# Mutating a minibinder against cytochrome b-c1 complex subunit 6

The target was eukaryotic cytochrome b-c1 complex subunit 6, a small component of mitochondrial respiratory complex III. Its binding site was almost entirely helical, with charged residues lying between two hydrophobic patches.

Target sequence: MADEEPVDQKRHLEEACKPKCVKQLRSYEECVKRIQGDESGHKHCTGQYFDYWSCIDKCVAPIIFSKLK

Starting binder, 83 residues: SAQREQNVEDFLDIKQGFADAFMAGPTEESKKALVDRVKELSRKSGYSMKTVADYFILYAHFRDPDFQKLVSDVALTALAESQ

Predicted structure:
Amino acid sequence: MADEEPVDQKRHLEEACKPKCVKQLRSYEECVKRIQGDESGHKHCTGQYFDYWSCIDKCVAPIIFSKLK
Amino acid sequence: SAQREQNVEDFLDIKQGFADAFMAGPTEESKKALVDRVKELSRKSGYSMKTVADYFILYAHFRDPDFQKLVSDVALTALAESQ
């Protein structure tokens, strides 16, 4: 019997949703490679990271919310 | 239901707001705006403020401790102000 708390369900669903977001993940990884030599501290990939998790959230959130009463 | 779909869209929109505020450098004004948006979601959706606050904290995916703190501070402030 699968009595999952929302945290456990979120993790499971995130894994199932990852294949749908490969483009966003690759964009983040490419950004990380582009800034590997940056010593200024001003370059970062925060936007690409949020783009990836936004893609994951768009897949996951409707499912989680369908379970709420 | 159409309301449930709207609640999901509102939730995701507010999460984007957290990301935008974080990337811009959060200010007291942007934090107050996010508090108001979180409270409005609870009012529109019918979910309790505790439920809404817990979900925003649950969905703080970015592992940066400063982002996690921003989300939890805003969510817990919204909860406290809704008393």
């Amino acid at each position: 019997m699968a009595d999952e708390e929302p945290v456990d369900q979120k993790r499971h669903l995130e894994e199932a949703c990852k294949p749908k977001c490969v483009k966003q993940l690759r964009s983040y990884e490419e950004c990380v490679k582009r800034i590997q030599g940056d010593e200024s501290g001003h370059k970062h990939c925060t936007g690409q990271y949020f783009d990836y998790w936004s893609c994951i959230d768009k897949c996951v959130a409707p499912i989680i919310f369908s379970k709420l009463k | 239901s159409a309301q449930r779909e709207q609640n999901v869209e509102d939730f995701l929109d507010i999460k984007q707001g957290f990301a935008d505020a974080f990337m811009a450098g959060p200010t007291e004004e942007s934090k107050k705006a996010l508090v108001d948006r979180v409270k409005e979601l609870s009012r529109k959706s019918g979910y309790s403020m505790k439920t809404v606050a817990d979900y925003f904290i649950l969905y703080a995916h970015f592992r940066d401790p400063d982002f996690q703190k921003l989300v939890s501070d805003v969510a817990l402030t919204a909860l406290a102000e809704s008393q």

One patch surrounded target Y49 and F50, the other ran from target V60 to L68, and target K10, E14 and D57 formed the charged region. All structures were modeled, so every binding effect described here is a prediction, not a measurement. Each round mutated the running best, which was replaced only when a variant outranked it.

## Round 1: F11S+L12A+F62L

In binder helix 1, F11 touched target F65, and L12 touched target D57, K58 and A61. Binder loop residue F62 lay against target T46, Y49 and F50. In simulations of the complex, the F11S+L12A+F62L variant was predicted to bind less favorably than the starting design. It had no reliable pose. Shrinking three hydrophobic side chains probably cost buried surface, but their effects could not be separated.

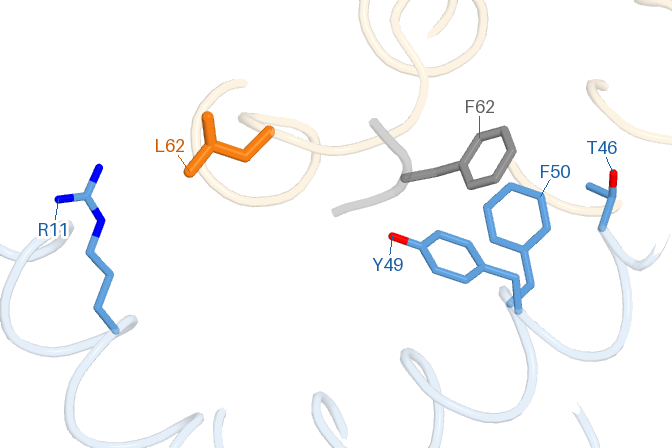
F62L near target T46, Y49 and F50, with the variant laid onto the earlier pose (old side chain gray, new one orange, target residues blue). Only one of the repeated predictions is pictured each time, with dashes for its possible hydrogen bonds; the discussion ignores those that don't recur across predictions.

## Round 2: F22Y

Binder F22, in helix 1, rested on target F50. With F22Y applied, predicted binding was enhanced, and the variant became the running best. Tyrosine kept that contact and also reached target T46, whose small polar side chain may have suited the added hydroxyl.

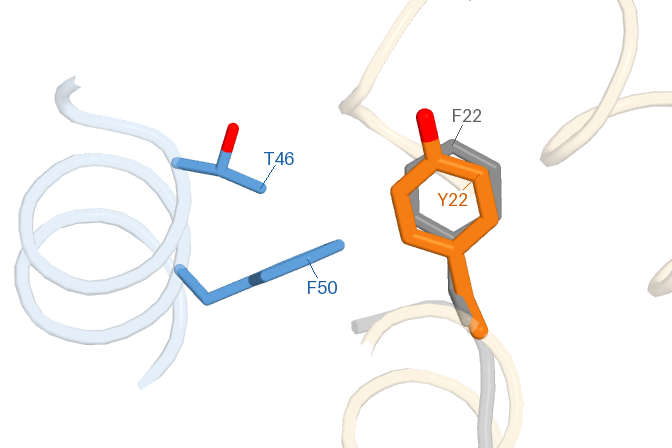
F22Y beside target T46 and F50.

## Round 3: H61L

Binder loop residue H61 touched target W53, hydrogen-bonded to target D57 and made a backbone hydrogen bond with target Y49. The H61L variant was predicted to be a far weaker binder than the running best. It could not be placed with confidence. Leucine has no side-chain hydrogen-bonding groups and probably suited this polar neighborhood poorly.

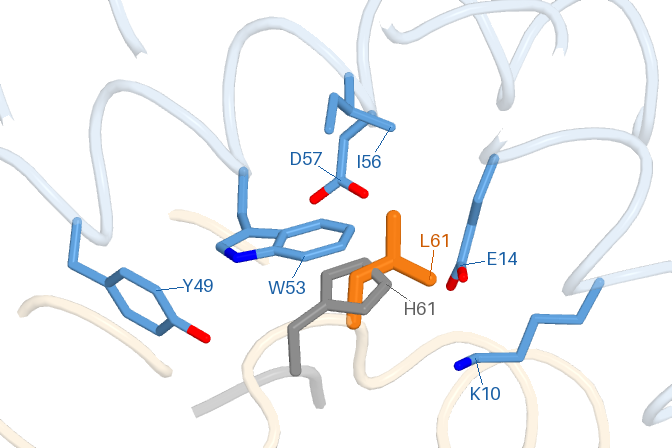
H61L among target K10, Y49, W53 and D57.

## Round 4: A19W

Binder A19, in helix 1, sat against target F50. In the modeled complex, the A19W variant bound far less favorably than the running best. No dependable pose emerged. Alanine lets a helix approach its partner closely, and there was probably no room for an indole ring.

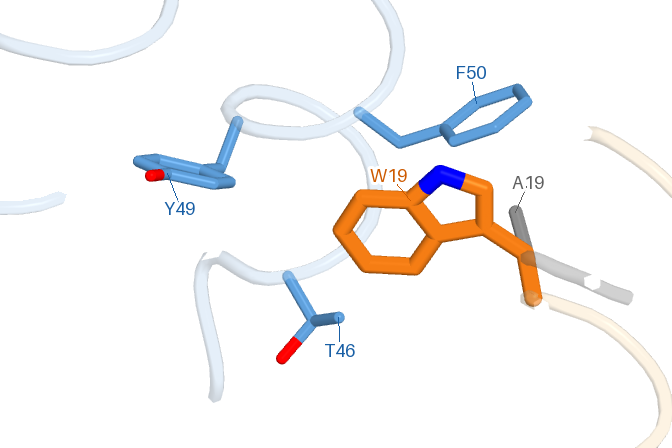
A19W near target T46, Y49 and F50.

## Round 5: M23A

One helical turn along, binder M23 also touched target F50. With M23A applied, computed binding was reduced. Alanine made no lasting contact, and a new one between binder T51 and target L68 apparently did not compensate. The position seemed to need a longer side chain to reach the target.

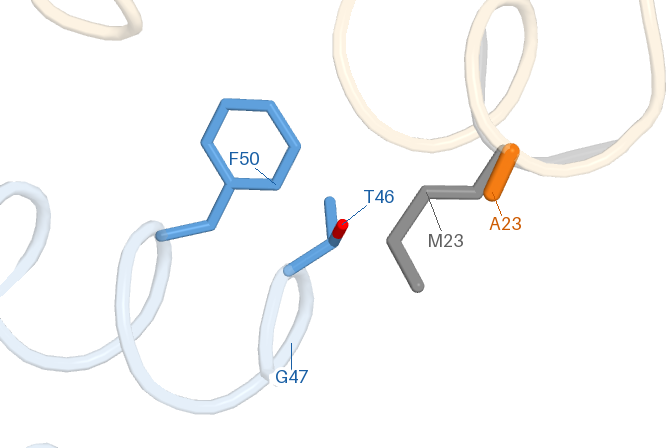
M23A with target T46, G47 and F50.

## Round 6: Y59D

Binder Y59, in helix 3, leaned on target K10. The Y59D variant was a weaker predicted binder than the running best. Aspartate formed a salt bridge with target K10 but sat close to target E14 and D57, and binder H61 lost its hydrogen bond to the latter. Repulsion from these acids probably outweighed the new ion pair.

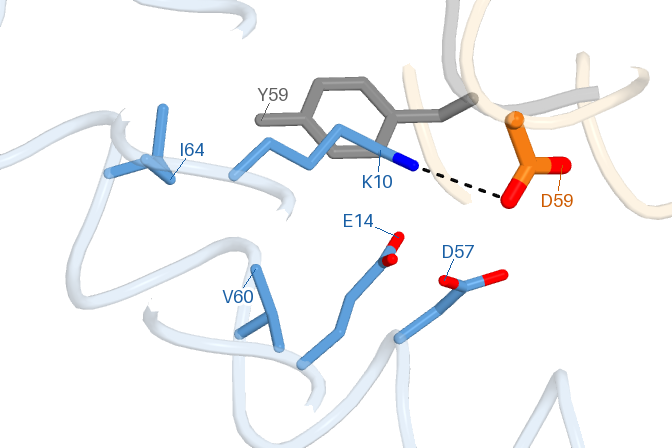
Y59D among target K10, E14 and D57.

## Round 7: Y59F

Y59F removed only the hydroxyl from the same binder tyrosine beside target K10. In simulations, this variant was predicted to bind far more favorably than the running best and replaced it, carrying F22Y along. Phenylalanine still touched target K10 and added target D57, V60 and A61. With no hydroxyl to desolvate, the ring could probably settle closer to the nonpolar face of the target helix.

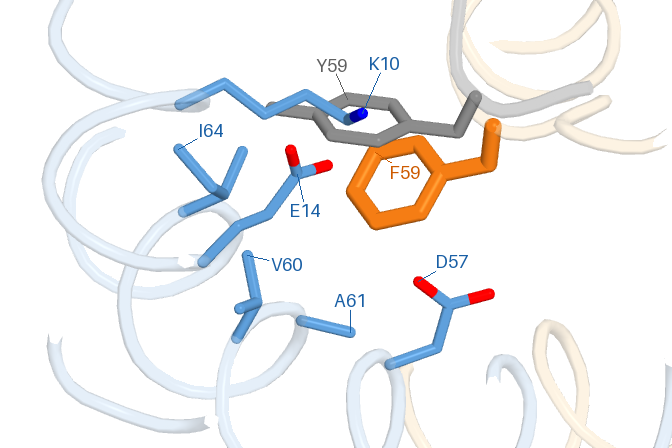
Y59F with target K10, D57, V60 and A61.

## Round 8: K15M

Binder K15, in helix 1, formed a salt bridge with target D57. With K15M applied, predicted binding was roughly maintained, and the mutation was not kept. Methionine only grazed target D57, while contacts elsewhere were both gained and lost. The salt bridge may have been worth little, as is common near solvent, or those shifts may have offset its loss.

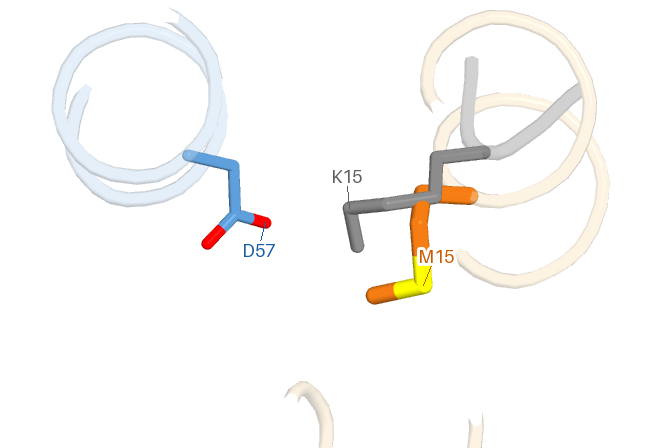
K15M beside target D57.

## Round 9: N7V+L12F+Y55I

In binder helix 1, N7 touched target F65, and L12 touched target D57 and K58. Binder Y55, in helix 3, covered target I64, F65 and L68. The N7V+L12F+Y55I variant was predicted to be a much weaker binder than the running best. Binder V7 retained its contact, but F12 lost target D57 and I55 lost target I64. Added hydrophobicity apparently could not make up for a poorer fit, though no single mutation could be blamed.

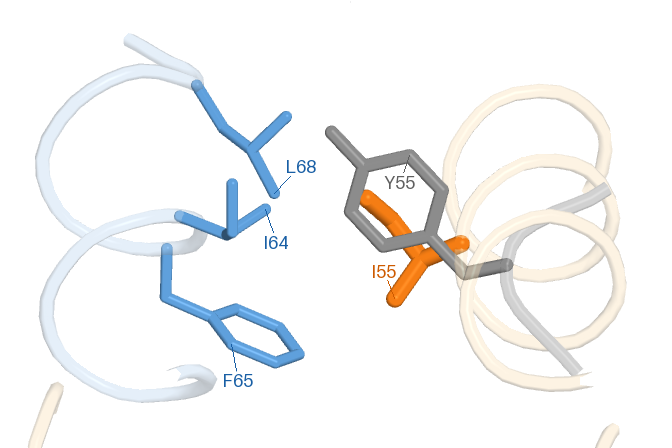
Y55I near target I64, F65 and L68.

## Round 10: F67I

Binder F67, in helix 4, met target F50. In the modeled complex, the F67I variant bound far less favorably than the running best. Isoleucine made no persistent contact, and binder M23 and F62 lost touch with target G47 and T46, respectively. The shorter, branched side chain probably could not replace a ring in the cluster around target F50.

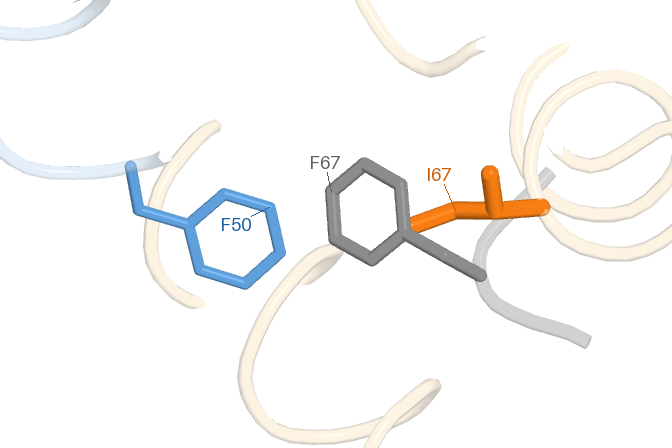
F67I beside target F50.

## Round 11: L58D+F59H+F62S

Binder L58, in helix 3, touched target K10, while its neighbor F59 touched target K10, D57, V60 and A61. Binder F62 covered target T46, Y49 and F50. With L58D+F59H+F62S applied, modeled binding was sharply reduced. No trustworthy pose was found. Making all three side chains polar probably removed too much nonpolar packing.

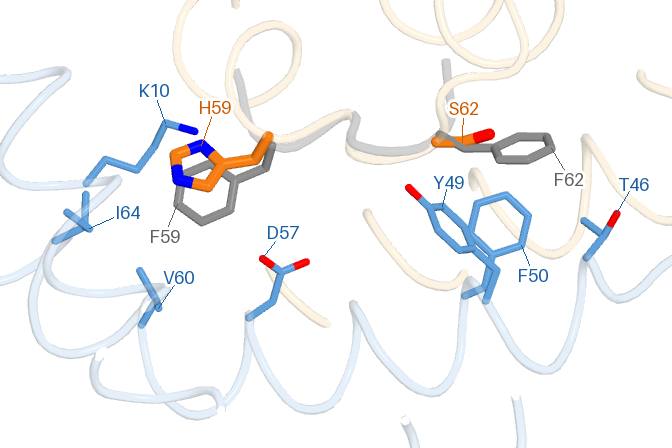
F59H and F62S with target K10, Y49, F50, D57 and V60.

## Round 12: R4A+V8E+Y47A

In binder helix 1, R4 touched target F65 and S66, and V8 touched target A61, P62 and F65. Binder loop residue Y47 met target F65 and L68. The R4A+V8E+Y47A variant was a far weaker predicted binder than the running best. Binder A4 had no stable contact, E8 retained only target P62, and A47 only target L68. All three had let go of target F65, a plausible shared cause.

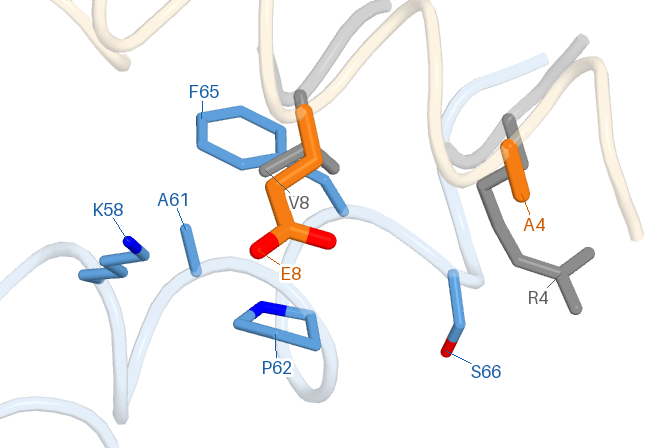
V8E and R4A near target A61, P62, F65 and S66.

## Round 13: K31T+H61S+F62G

Binder K31, in helix 2, had no regular target partner. In the binder loop, H61 engaged target Y49, W53 and D57, and F62 touched target T46, Y49 and F50. In simulations, the K31T+H61S+F62G variant was predicted to bind about as favorably as the running best, which stayed in place.

Binder T31 and G62 made no lasting contacts, but S61 hydrogen-bonded to target K10. Flexible glycine may have let the loop find new partners, so the earlier result with leucine did not mean that histidine was indispensable.

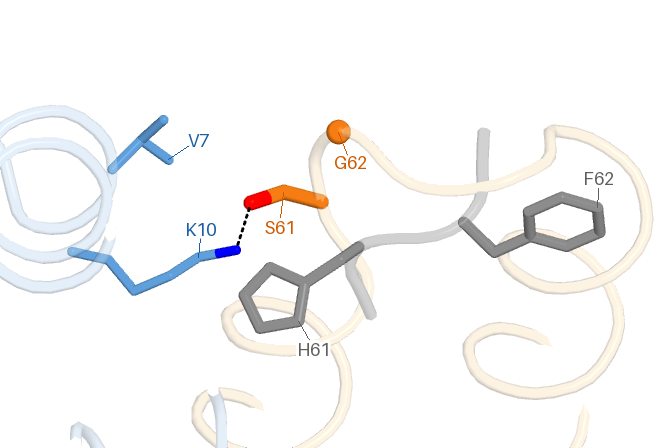
H61S and F62G near target V7 and K10, with the old binder laid onto the new pose.

## Round 14: Y22F+Y55L+F62G

Binder Y22 touched target T46 and F50, Y55 covered target I64, F65 and L68, and F62 lay on target T46, Y49 and F50. With Y22F+Y55L+F62G applied, predicted binding was enhanced. This became the running best, retaining Y59F and undoing F22Y.

Binder F22 kept target F50, L55 kept target F65 and L68, and G62 had no steady partner. The surrounding loop now sat differently. Binder H61 met target V7 and K10, while binder R63 lay on target W53 and formed salt bridges with target E14 and D57, despite the like charge of target K10 nearby. This arrangement may explain the gain, but none of the three mutations was tested alone on this background.

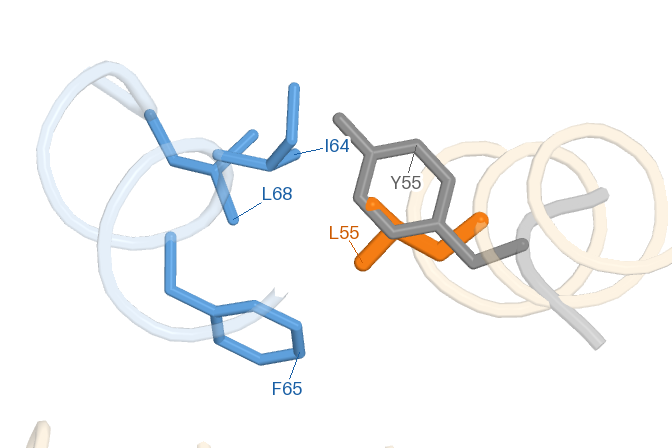
Y55L with target I64, F65 and L68.

## Round 15: D64E

Binder loop residue D64 touched target Y49 and shared a backbone hydrogen bond with it. The D64E variant was essentially no different from the running best in predicted binding and was set aside. Glutamate preserved both interactions, which presumably depended little on side-chain length.

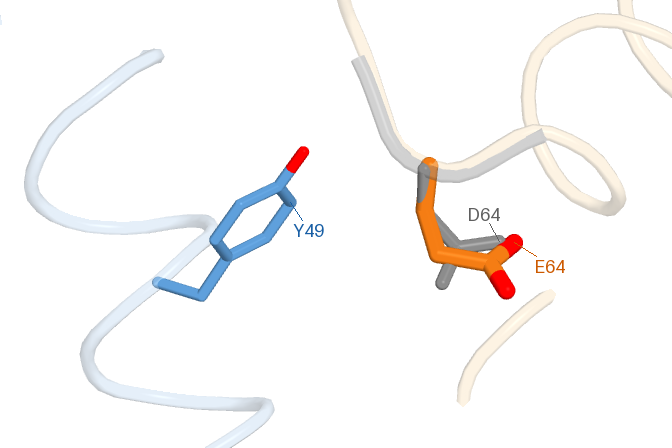
D64E beside target Y49.

## Round 16: L55V

Binder L55, in helix 3, contacted target F65 and L68. In the modeled complex, the L55V variant bound about as favorably as the running best, so leucine stayed. Valine held both contacts, while binder T51 reached target L68 and binder L58 reached target I64. These neighbors may have made up for the smaller side chain.

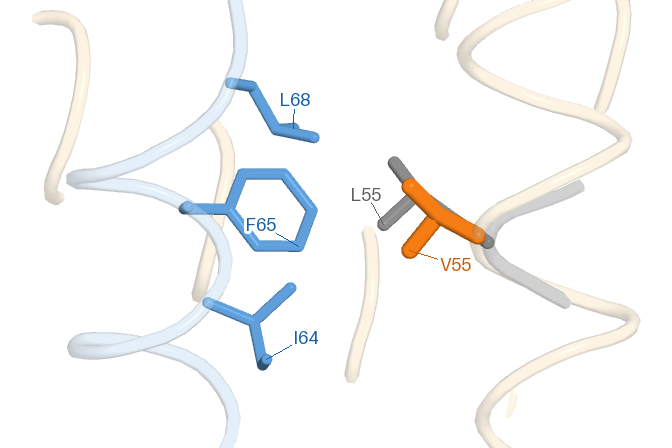
L55V near target I64, F65 and L68.

## Round 17: Y47R

Binder loop residue Y47 rested against target F65 and L68. With Y47R applied, computed binding was about maintained, and the mutation was not carried forward. Arginine lost target F65, kept target L68 and hydrogen-bonded to the backbone of target K69, apparently an even trade.

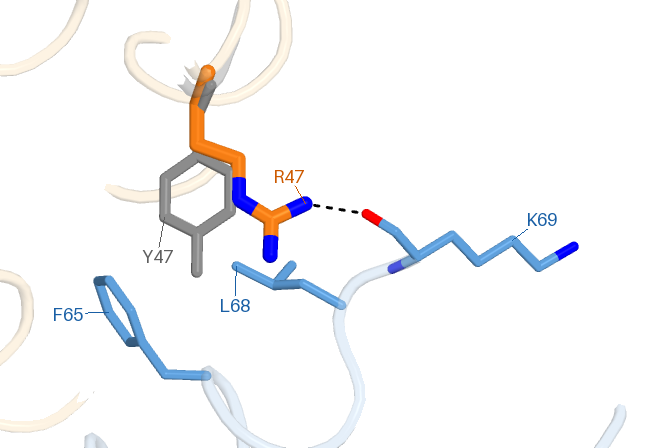
Y47R with target F65, L68 and K69.

## Round 18: V8F+F59Q+H61Q

Binder V8 touched target A61, P62 and F65, and binder F59 lay on target D57, V60, A61 and I64. Binder H61 met target V7 and made a backbone hydrogen bond with target K10. The V8F+F59Q+H61Q variant was predicted to be a far weaker binder than the running best. Its pose was too uncertain for contacts to explain the drop, although crowding at binder position 8 and loss of the ring at 59 were plausible causes.

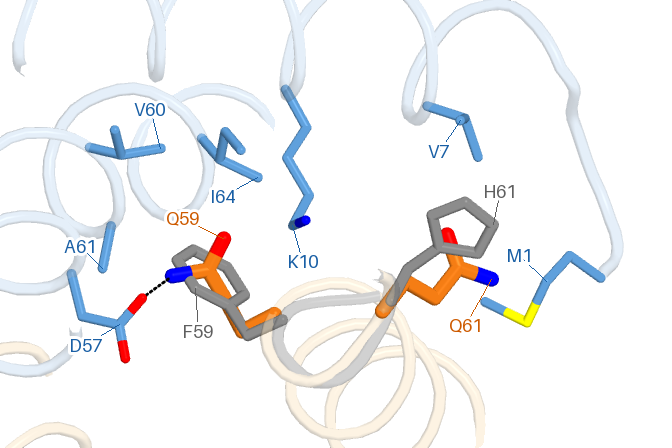
F59Q and H61Q among target V7, K10, D57, V60 and I64.

## The overall best and what the target wanted

The overall best came from round 14. It differed from the start by Y55L+Y59F+F62G, ranked far above it in predicted binding, and had a confidently modeled interface.

Final sequence: SAQREQNVEDFLDIKQGFADAFMAGPTEESKKALVDRVKELSRKSGYSMKTVADLFILFAHGRDPDFQKLVSDVALTALAESQ

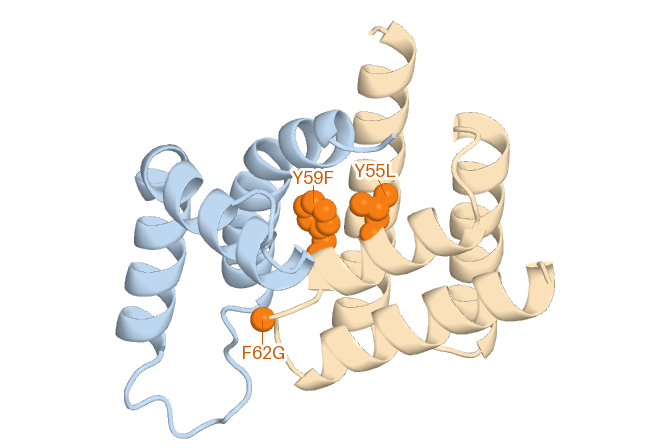
The whole final complex, with the target pale blue, the binder pale orange and the side chains that differ from the start as orange spheres.

At the center of the site, the predictions favored phenylalanine at binder position 59, against target V60, A61 and I64. It did much better than tyrosine, whereas aspartate did worse. Around target F50, they favored a small residue at binder position 19, an aromatic ring at 22, methionine's reach at 23 and phenylalanine at 67.

Around target F65 and L68, the favored designs kept binder R4, N7, V8 and F11, with L12 alongside, although these were changed only in combinations. Binder position 55 accepted leucine or valine, and 47 accepted tyrosine or arginine. Elsewhere, binder positions 15 and 64 tolerated the substitutions tried. The best design's loop combined a polar residue at 61, glycine at 62 and R63 facing target E14 and D57.

The predictions argued against bulk at binder position 19, shorter side chains at 23 or 67, an acid at 59, leucine at 61, and giving up several contacts with target F65 at once.